Client: What chemical problem does this site on the Actinomycetota dTDP-L-rhamnose 4-epimerase pose?

Consultant: It combines a strand edge, whose backbone groups need hydrogen-bond partners, with a largely apolar helix face and loops bearing aromatic and charged side chains. A binder has to suit these different surfaces at once. Every structure and binding verdict here is computed, and none is measured.

Client: The target sequence is: MIALRYHNVYGPAMPRDTPYSGVAAIFRSALENGQPPRVFEDGGQMRDFVHVDDVAAANLAAVTADRVGFTALNVCSGQPISILAVATALCEARGSGTAPVITGGYRHGDVRHLVADPARAAELLGFRAAVTPRDGLREFAFAPLRD

The starting minibinder is: SVFELRIRRRGNAIEIHVYKEDVEGNEREFADLLRDQHFEIVSDDSLEYLILYVYDEDGSYRRIELPRPR

The two are predicted to dock like this:
Amino acid sequence: MIALRYHNVYGPAMPRDTPYSGVAAIFRSALENGQPPRVFEDGGQMRDFVHVDDVAAANLAAVTADRVGFTALNVCSGQPISILAVATALCEARGSGTAPVITGGYRHGDVRHLVADPARAAELLGFRAAVTPRDGLREFAFAPLRD
Amino acid sequence: SVFELRIRRRGNAIEIHVYKEDVEGNEREFADLLRDQHFEIVSDDSLEYLILYVYDEDGSYRRIELPRPR
């Protein structure tokens, strides 16, 4: 039995503009509509983002592993990034001249930083994320989303 | 968001074990994981079923067998 903890998944076919969308998909959808990404707090909150291709690779490694007992692993890029940096990267990749807007708002229940250690997945499954947030967000700026 | 899933292969099935509260808090991501984005990238055509165990806090569970979407 392997427990996989997925951190902020993004990539092709993520849901558009829904209450359940990940923050990267929300920012990308705003830009498609000619609107700036709206960033809560000061945008300094740190998260780990993991590309869907790396999630698929981690799932494959987990289902093919012949392990006895319980093992818990993080599925993450290992490269924490601020929410403002995510919004900025998407704005720059699209080239529209739009910049993020810091609203100063606060989402109830959010923690300031939520980052993860990828070491156990590397040691126990040989899984390492291959897509950096920088490269993955540049691709994601134009990836198809799901209605 | 952070979402936890427990996974194991058994024969032609993948077993998925989750707590009810994790599913309810991450309903969209969980549905995407089961159907479209992450499971279909697994290229092993010998897999025929997903078996889903949804646990309540008292350790009781529902068992749901899902055929692979095709």

How do they meet?

Consultant: The binder's first strand pairs with the target backbone from Ile2 to Asn8, while its helix rests against target Ala13, Val55 and Ala56. This design is the initial baseline, and each mutant is built on and compared with the best so far.

Client: Take I7V with Q37A. Binder Ile7 pairs with the backbone of target Ile2 and touches Leu4, while binder Gln37 meets target Ala13.

Consultant: Predicted binding is weaker, and the model settles on no reliable complex. Both side chains shrink, so lost packing is plausible, but either could be responsible.

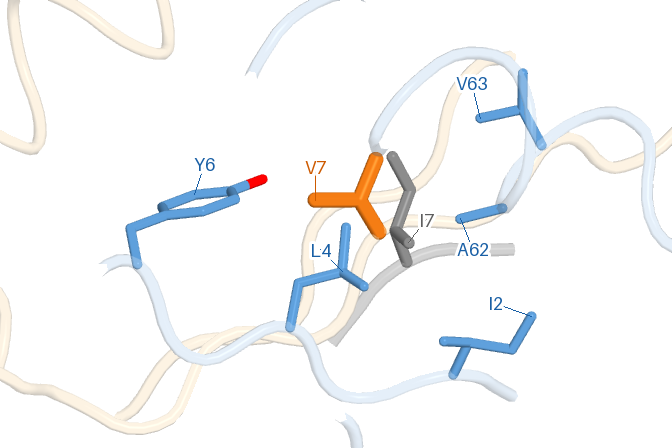
I7V near target Ile2, Leu4 and Val63, with the old side chain gray, the new one orange and target residues blue. The close-ups each come from a single predicted structure, whose polar contacts are dashed; a bond that most other predictions lack is treated as absent in the text.

Client: What about R6V and E29K? Binder Arg6 lies across target Met1, Ala3 and Phe70, and binder Glu29 has no steady partner.

Consultant: The pair is predicted to be deleterious, with the binder's position uncertain. Valine may be too short to cover that patch, though the charge reversal could also matter.

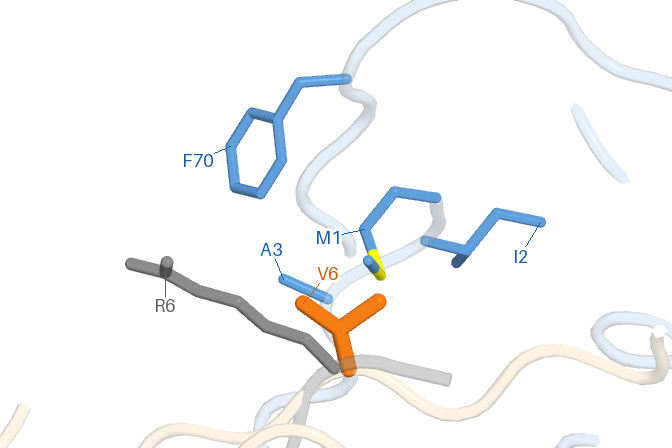
R6V beside target Met1, Ala3 and Phe70.

Client: Consider E4K, I7L, D32G and Q37E. Binder Glu4 forms a salt bridge with target Arg5, and binder Asp32 grazes target Arg146. Binder Ile7 and Gln37 meet target Leu4 and Ala13, as before.

Consultant: Predicted affinity decreases, and no dependable arrangement emerges. Lysine might repel the target's Arg5 and glycine might loosen the binder's helix, but the mutations cannot be separated.

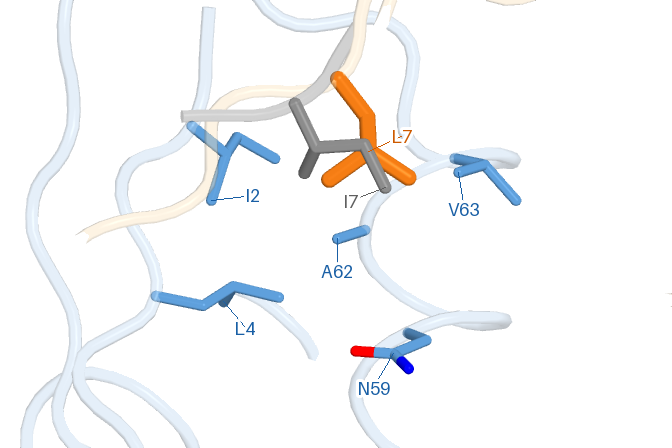
I7L among target Ile2, Leu4, Asn59 and Val63.

Client: And V2T with I7V? Binder Val2 touches target His7, at the other end of the paired strand from binder Ile7 and its partner, target Leu4.

Consultant: The predicted effect is negative, again without a trustworthy complex. Each mutation removes some apolar surface, which may loosen both ends of the strand.

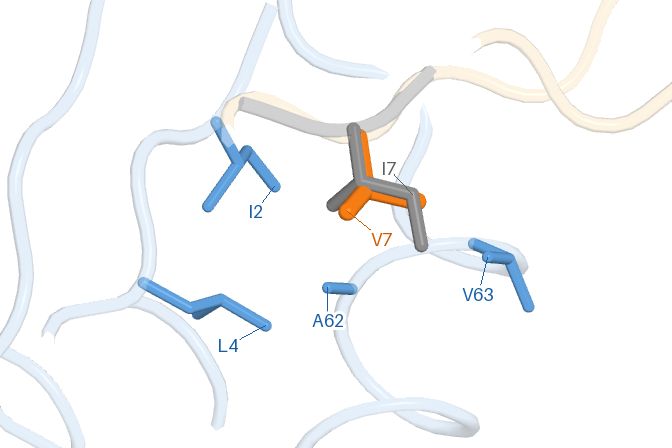
I7V with target Ile2, Leu4, Ala62 and Val63.

Client: How do H38I and P69E fare? Binder His38 rests on target Val55, while binder Pro69 makes no lasting contact.

Consultant: Predicted affinity is much higher, and this mutant becomes the baseline. The binder shifts, bringing its Ile38 and Ile7 against target Asn59, its Val2 against target Arg5, and its Glu4 against target Ala72. An apolar side chain may sit better than histidine on this helix face. Binder Glu69 stays clear of the target, though an indirect contribution is possible.

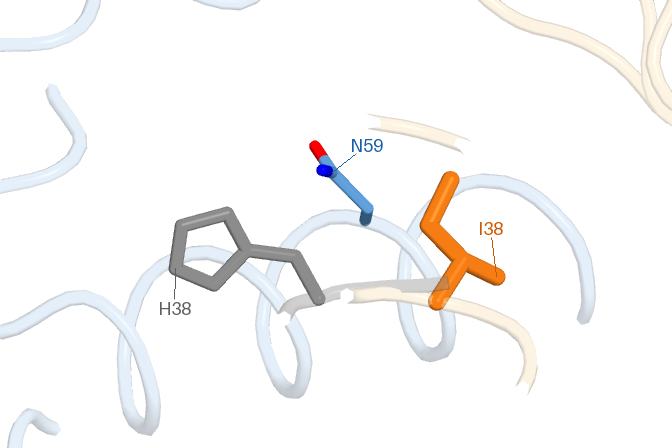
H38I beside target Asn59.

Client: Now D22E and I41M. Binder Asp22 brushes target Pro19, and binder Ile41 nestles against target Ala56, Ala57 and Leu60.

Consultant: Predicted binding is far weaker. Binder Met41 retains only target Ala56, and binder Glu22 has no steady partner. Binder Glu29 also loses its contact with target Pro15, and binder Phe30 its hydrogen bond to target Tyr20. Flexible methionine may fill this shallow spot less well than branched isoleucine.

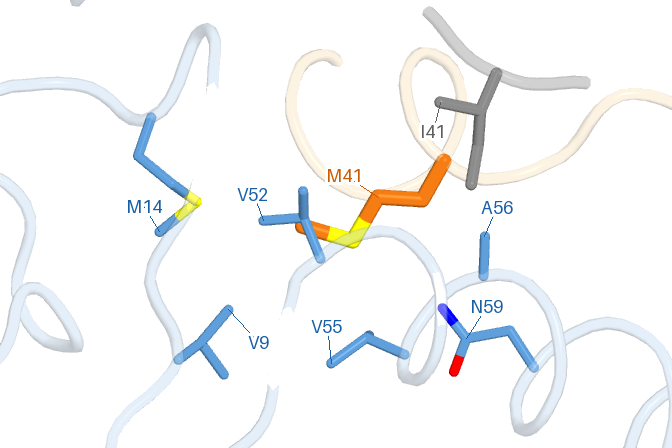
I41M near target Val52, Val55, Ala56 and Asn59.

Client: What happens with R8Y and V42N? Binder Arg8 lies along target Met1, and binder Val42 touches target Leu60.

Consultant: They are predicted to be strongly deleterious, leaving the docking unresolved. Asparagine is a polar neighbor for leucine, and a rigid ring may not follow methionine as arginine can.

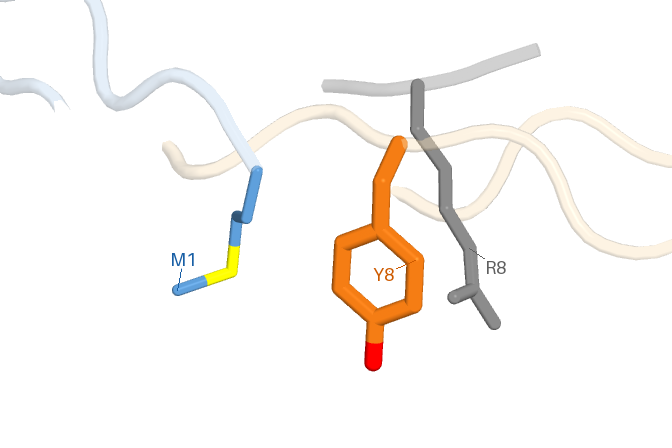
R8Y beside target Met1.

Client: Take F3M and E4A. Binder Phe3 pairs with the backbone of target Tyr6 and touches Tyr6 and Tyr20. Binder Glu4 bridges to target Arg5 and meets Ala72.

Consultant: The pair is predicted to be neutral, so the baseline stays. Binder Met3 keeps the backbone bond and the contact with target Tyr20, Ala4 only skims the target, and binder Leu5 gains packing against target Leu4. The salt bridge seems dispensable here, unless those other changes compensate.

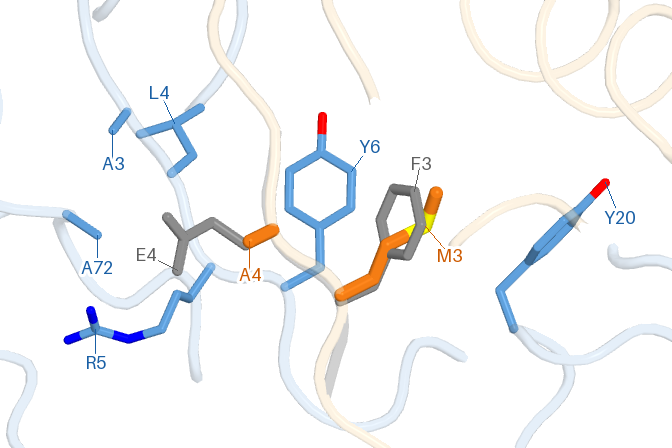
F3M and E4A near target Leu4, Arg5, Tyr6 and Tyr20.

Client: What of R8Y with R9Y? These binder arginines touch target Met1 and Val63, respectively.

Consultant: Predicted affinity decreases sharply, and the binder finds no convincing placement. R8Y recurs, which casts suspicion on it, although adjacent bulky rings could also disturb the binder's strand.

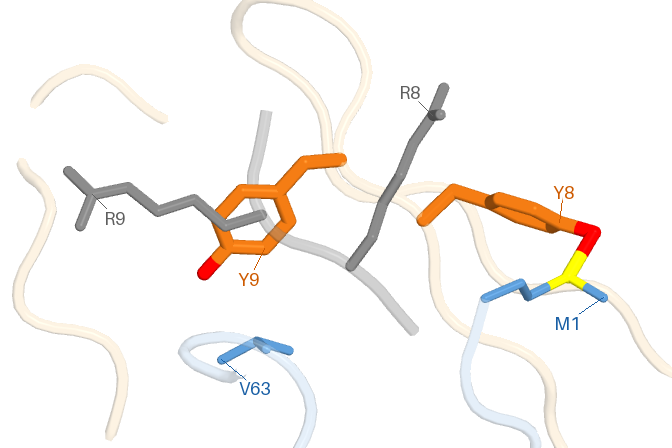
R8Y and R9Y with target Met1 and Val63.

Client: Consider I7V, L33F, I41Q and R62Q. Binder Ile7 now touches target Leu4, Asn59 and Val63, binder Leu33 meets target Pro15 and Tyr20, and binder Ile41 covers target Ala56, Ala57 and Leu60. Binder Arg62 has no regular partner.

Consultant: The predicted effect is strongly negative, with no reliable structure to inspect. Trimming binder Ile7 and putting an amide on an apolar patch are plausible causes, but neither is isolated.

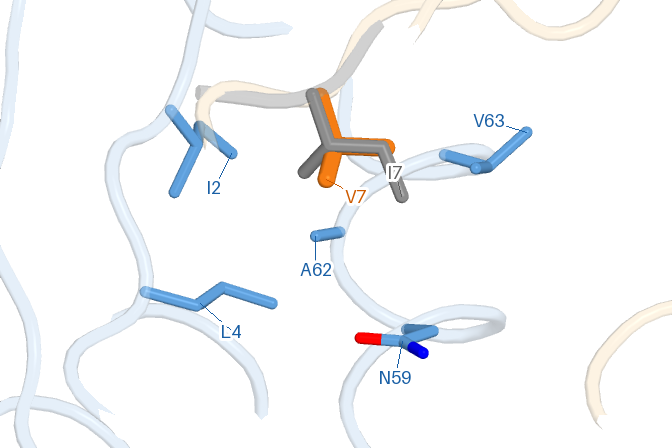
I7V among target Leu4, Asn59, Ala62 and Val63.

Client: And F30V with L33D? Binder Phe30 touches target Tyr20 and hydrogen-bonds to it through the backbone, while binder Leu33 lies against target Pro15 and Tyr20.

Consultant: Predicted binding is much weaker, and the complex is poorly defined. Removing a ring and adding a carboxylate probably strips the target loop of its hydrophobic cover.

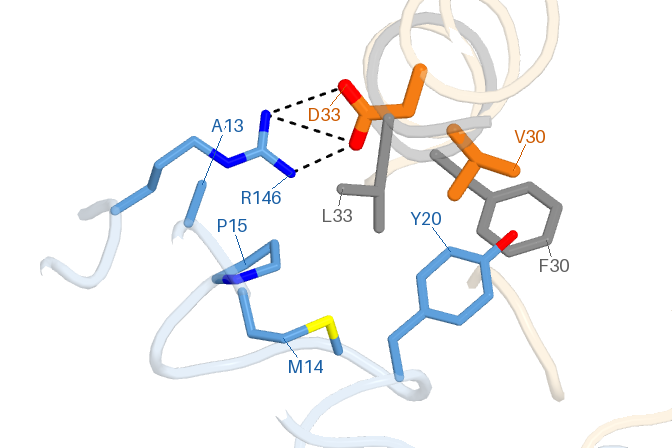
F30V and L33D near target Met14, Pro15 and Tyr20.

Client: How about R6K and Q37L? Binder Arg6 covers target Met1 and Ala3 and hydrogen-bonds to the backbone of Phe70. Binder Gln37 lightly contacts target Met14, Val52, Val55 and Ala56.

Consultant: Predicted affinity is lower. Binder Lys6 keeps the packing but loses the hydrogen bond, while binder Leu37 settles against target Val52. The backbone bond to target Tyr20 passes from binder Phe30 to Val23, and binder Val42 leaves target Leu60. Positive charge alone may not replace arginine's reach and hydrogen bonding.

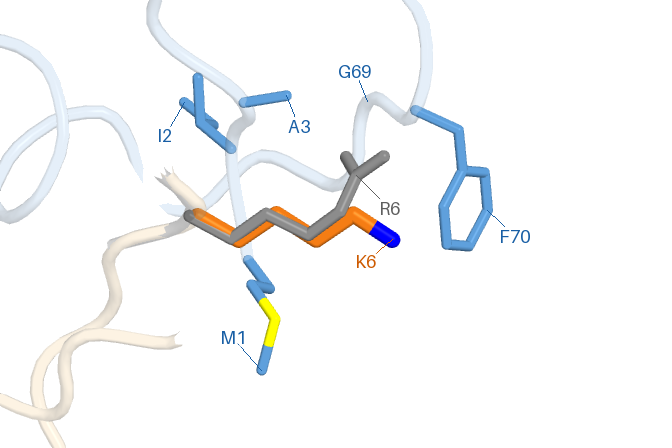
R6K near target Met1, Ala3 and Phe70.

Client: Now L5I and R6F. Binder Leu5 pairs with the backbone of target Leu4 and touches Tyr6, and binder Arg6 has that bond to target Phe70.

Consultant: This mutant is predicted to be highly deleterious. Binder Ile5 adds packing against target Leu4, and binder Phe6 touches target Met1, Ala3 and Phe70 without the hydrogen bond. Farther away, binder Leu33 loses target Pro15, and binder Asp36 loses its salt bridge to target Arg146. The new strand packing may come at the expense of the helix's seating.

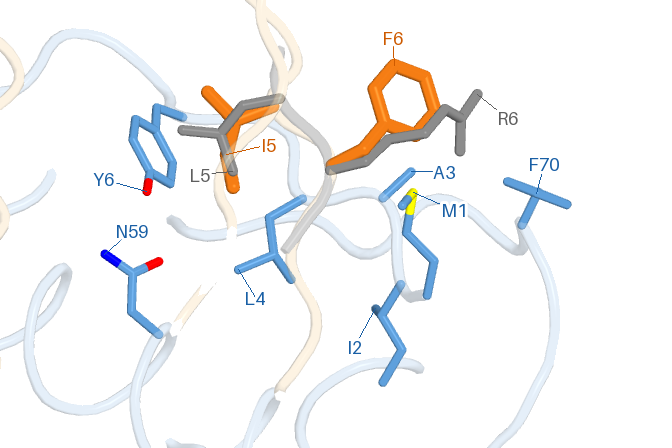
L5I and R6F beside target Ala3, Leu4, Tyr6 and Phe70.

Client: What about E4Y and R8M? Binder Glu4 engages target Arg5 and Ala72, and binder Arg8 touches target Met1.

Consultant: Predicted affinity is far lower, with no credible docking. Alanine is tolerated at binder position 4 alongside F3M, so tyrosine's bulk or the loss of binder Arg8 seems a likelier cause than the missing salt bridge.

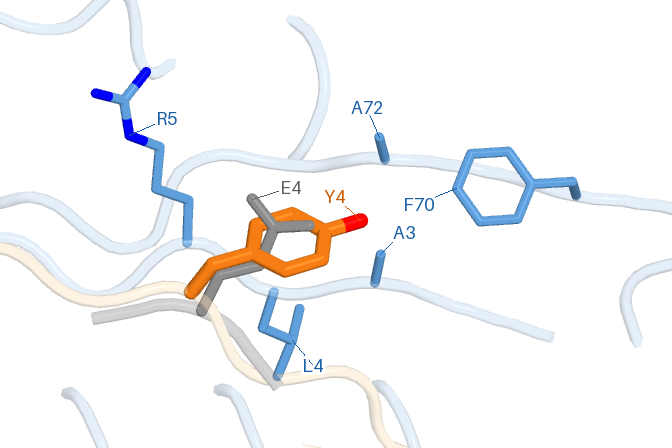
E4Y near target Ala3, Arg5 and Ala72.

Client: Take F3D, R8F, E29Y and I41F. Binder Phe3 touches target Tyr6 and Tyr20, and binder Arg8 touches target Met1. Binder Glu29 meets target Pro15 and hydrogen-bonds to Tyr20, while binder Ile41 covers target Ala56, Ala57 and Leu60.

Consultant: Predicted binding weakens greatly, and the placement becomes uncertain. A carboxylate between tyrosines could be costly, as could the new rings, but blame cannot be assigned.

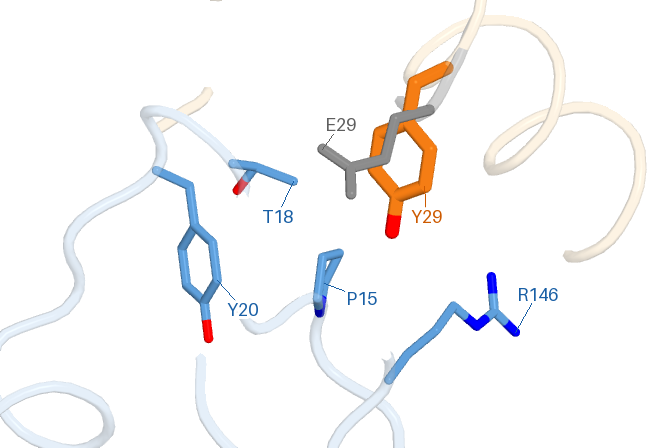
E29Y near target Pro15, Thr18, Tyr20 and Arg146.

Client: And V2I with R6V? Binder Val2 touches target Arg5 and His7, while binder Arg6 spans target Met1, Ala3 and the Phe70 backbone.

Consultant: The predicted effect is large and negative, with no well-defined complex. Valine cannot supply arginine's side-chain hydrogen bond, which fits the other replacements at binder position 6, though V2I may contribute.

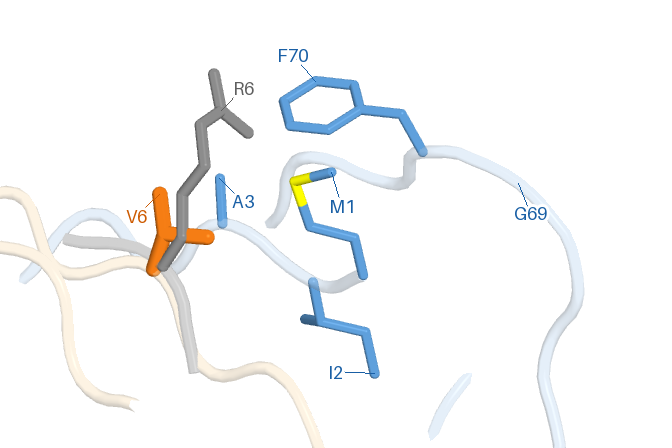
R6V with target Met1, Ala3, Gly69 and Phe70.

Client: Consider F3M, L5I, Y19A and L33F. Binder Phe3 and Leu5 pair with the target strand and touch its Tyr6, binder Phe3 and Leu33 meet target Tyr20, and Leu33 also meets target Pro15. Binder Tyr19 has no steady contact.

Consultant: The combination is predicted to be beneficial and becomes the baseline. Binder Met3 and Ile5 keep their backbone bonds, with Met3 losing its tyrosine packing and Ile5 adding target Leu4. Binder Phe33 reaches target Met14 and Val52, Ala19 stays unengaged, and binder Val42 leaves target Leu60. The larger ring plausibly fills an apolar recess. L5I and L33F also occur in mutants predicted to bind much more weakly, so their company evidently matters.

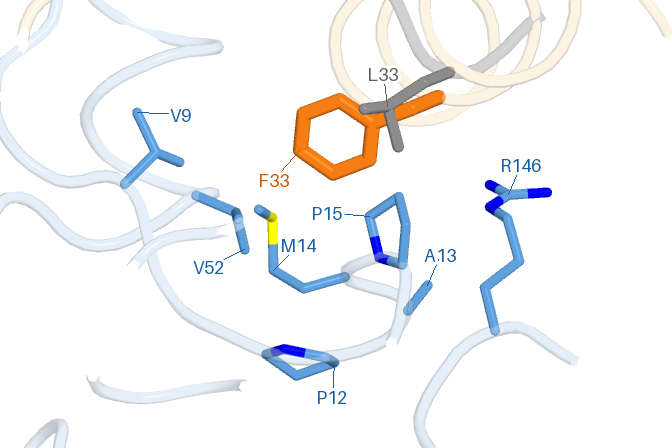
L33F among target Ala13, Met14, Pro15 and Val52.

Client: How do E29T and L66S fare? Binder Glu29 now only skims target Pro15, Thr18, Tyr20, Arg146 and Asp147, and binder Leu66 has no lasting partner.

Consultant: Predicted affinity increases, so both mutations join the baseline. Binder Thr29 sits against target Pro15, perhaps because a short, uncharged side chain fits that ring better. Binder Ser66 remains out of contact. Binder Arg35 comes close to target Arg146, a meeting of like charges that does not explain the gain.

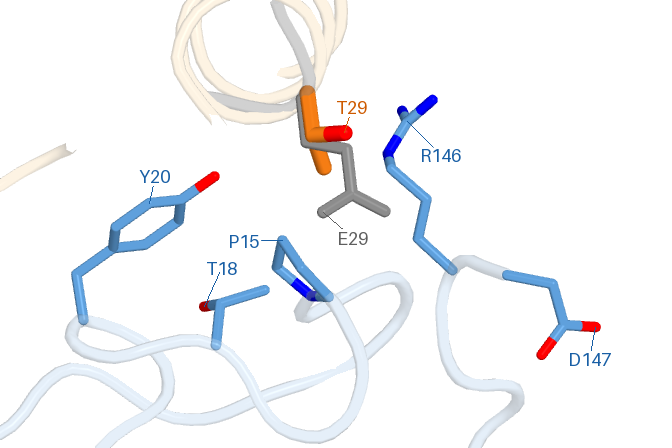
E29T near target Pro15, Thr18, Arg146 and Asp147.

Client: What of E4D, V23F, F30V and L34D? Binder Glu4 engages target Arg5 and Ala72, binder Val23 and Phe30 touch target Tyr20, and binder Leu34 grazes target Tyr6 and Asn59.

Consultant: Predicted binding is far weaker, and no reliable complex forms. Reshaping two partners of target Tyr20 while adding a charge to the binder's apolar helix face could each contribute.

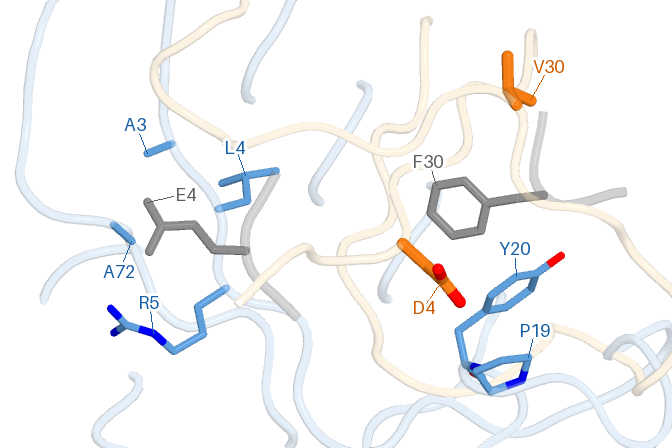
E4D and F30V near target Arg5, Tyr20 and Ala72.

Client: Which design is best overall?

Consultant: The one carrying F3M, L5I, Y19A, E29T, L33F, H38I, L66S and P69E. Its modelled interface is confident, and its predicted binding is far stronger than the starting design's.

Its sequence is: SVMEIRIRRRGNAIEIHVAKEDVEGNERTFADFLRDQIFEIVSDDSLEYLILYVYDEDGSYRRIESPRER

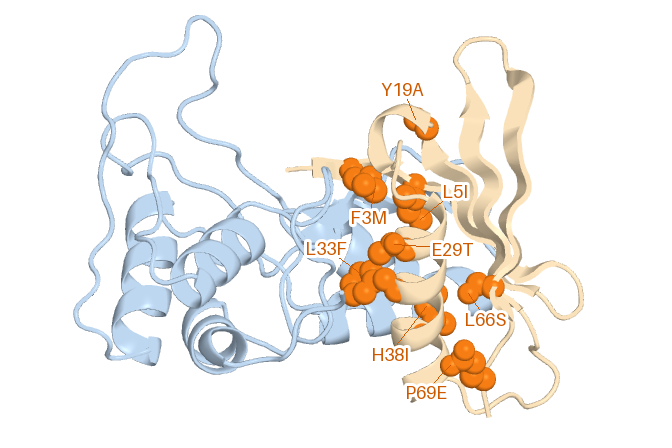
The final complex, with the target pale blue, the binder pale orange and side chains that differ from the start as orange spheres.

Client: So what does this target want from a binder?

Consultant: The predictions favor a strand whose positions 1, 3, 5 and 7 pair with the backbone of target Asn8, Tyr6, Leu4 and Ile2. Along it they favor methionine or phenylalanine at 3, aliphatic residues at 2 and 5, isoleucine at 7, and arginines at 6 and 8 beside target Met1. Glutamate at 4 suits target Arg5 but appears optional.

On the binder's helix, they favor Thr29 against target Pro15, Phe30 against target Tyr20, Phe33 near target Met14 and Val52, and Ile38 and Ile41 against target Asn59, Ala56 and Leu60, with binder Asp36 bridging to target Arg146.

They disfavor replacing binder Arg6, Arg8, Ile7 or Ile41, shrinking binder Phe30, and putting carboxylates on the apolar contact face. Since every mutant combines several mutations, each single-position preference remains an inference.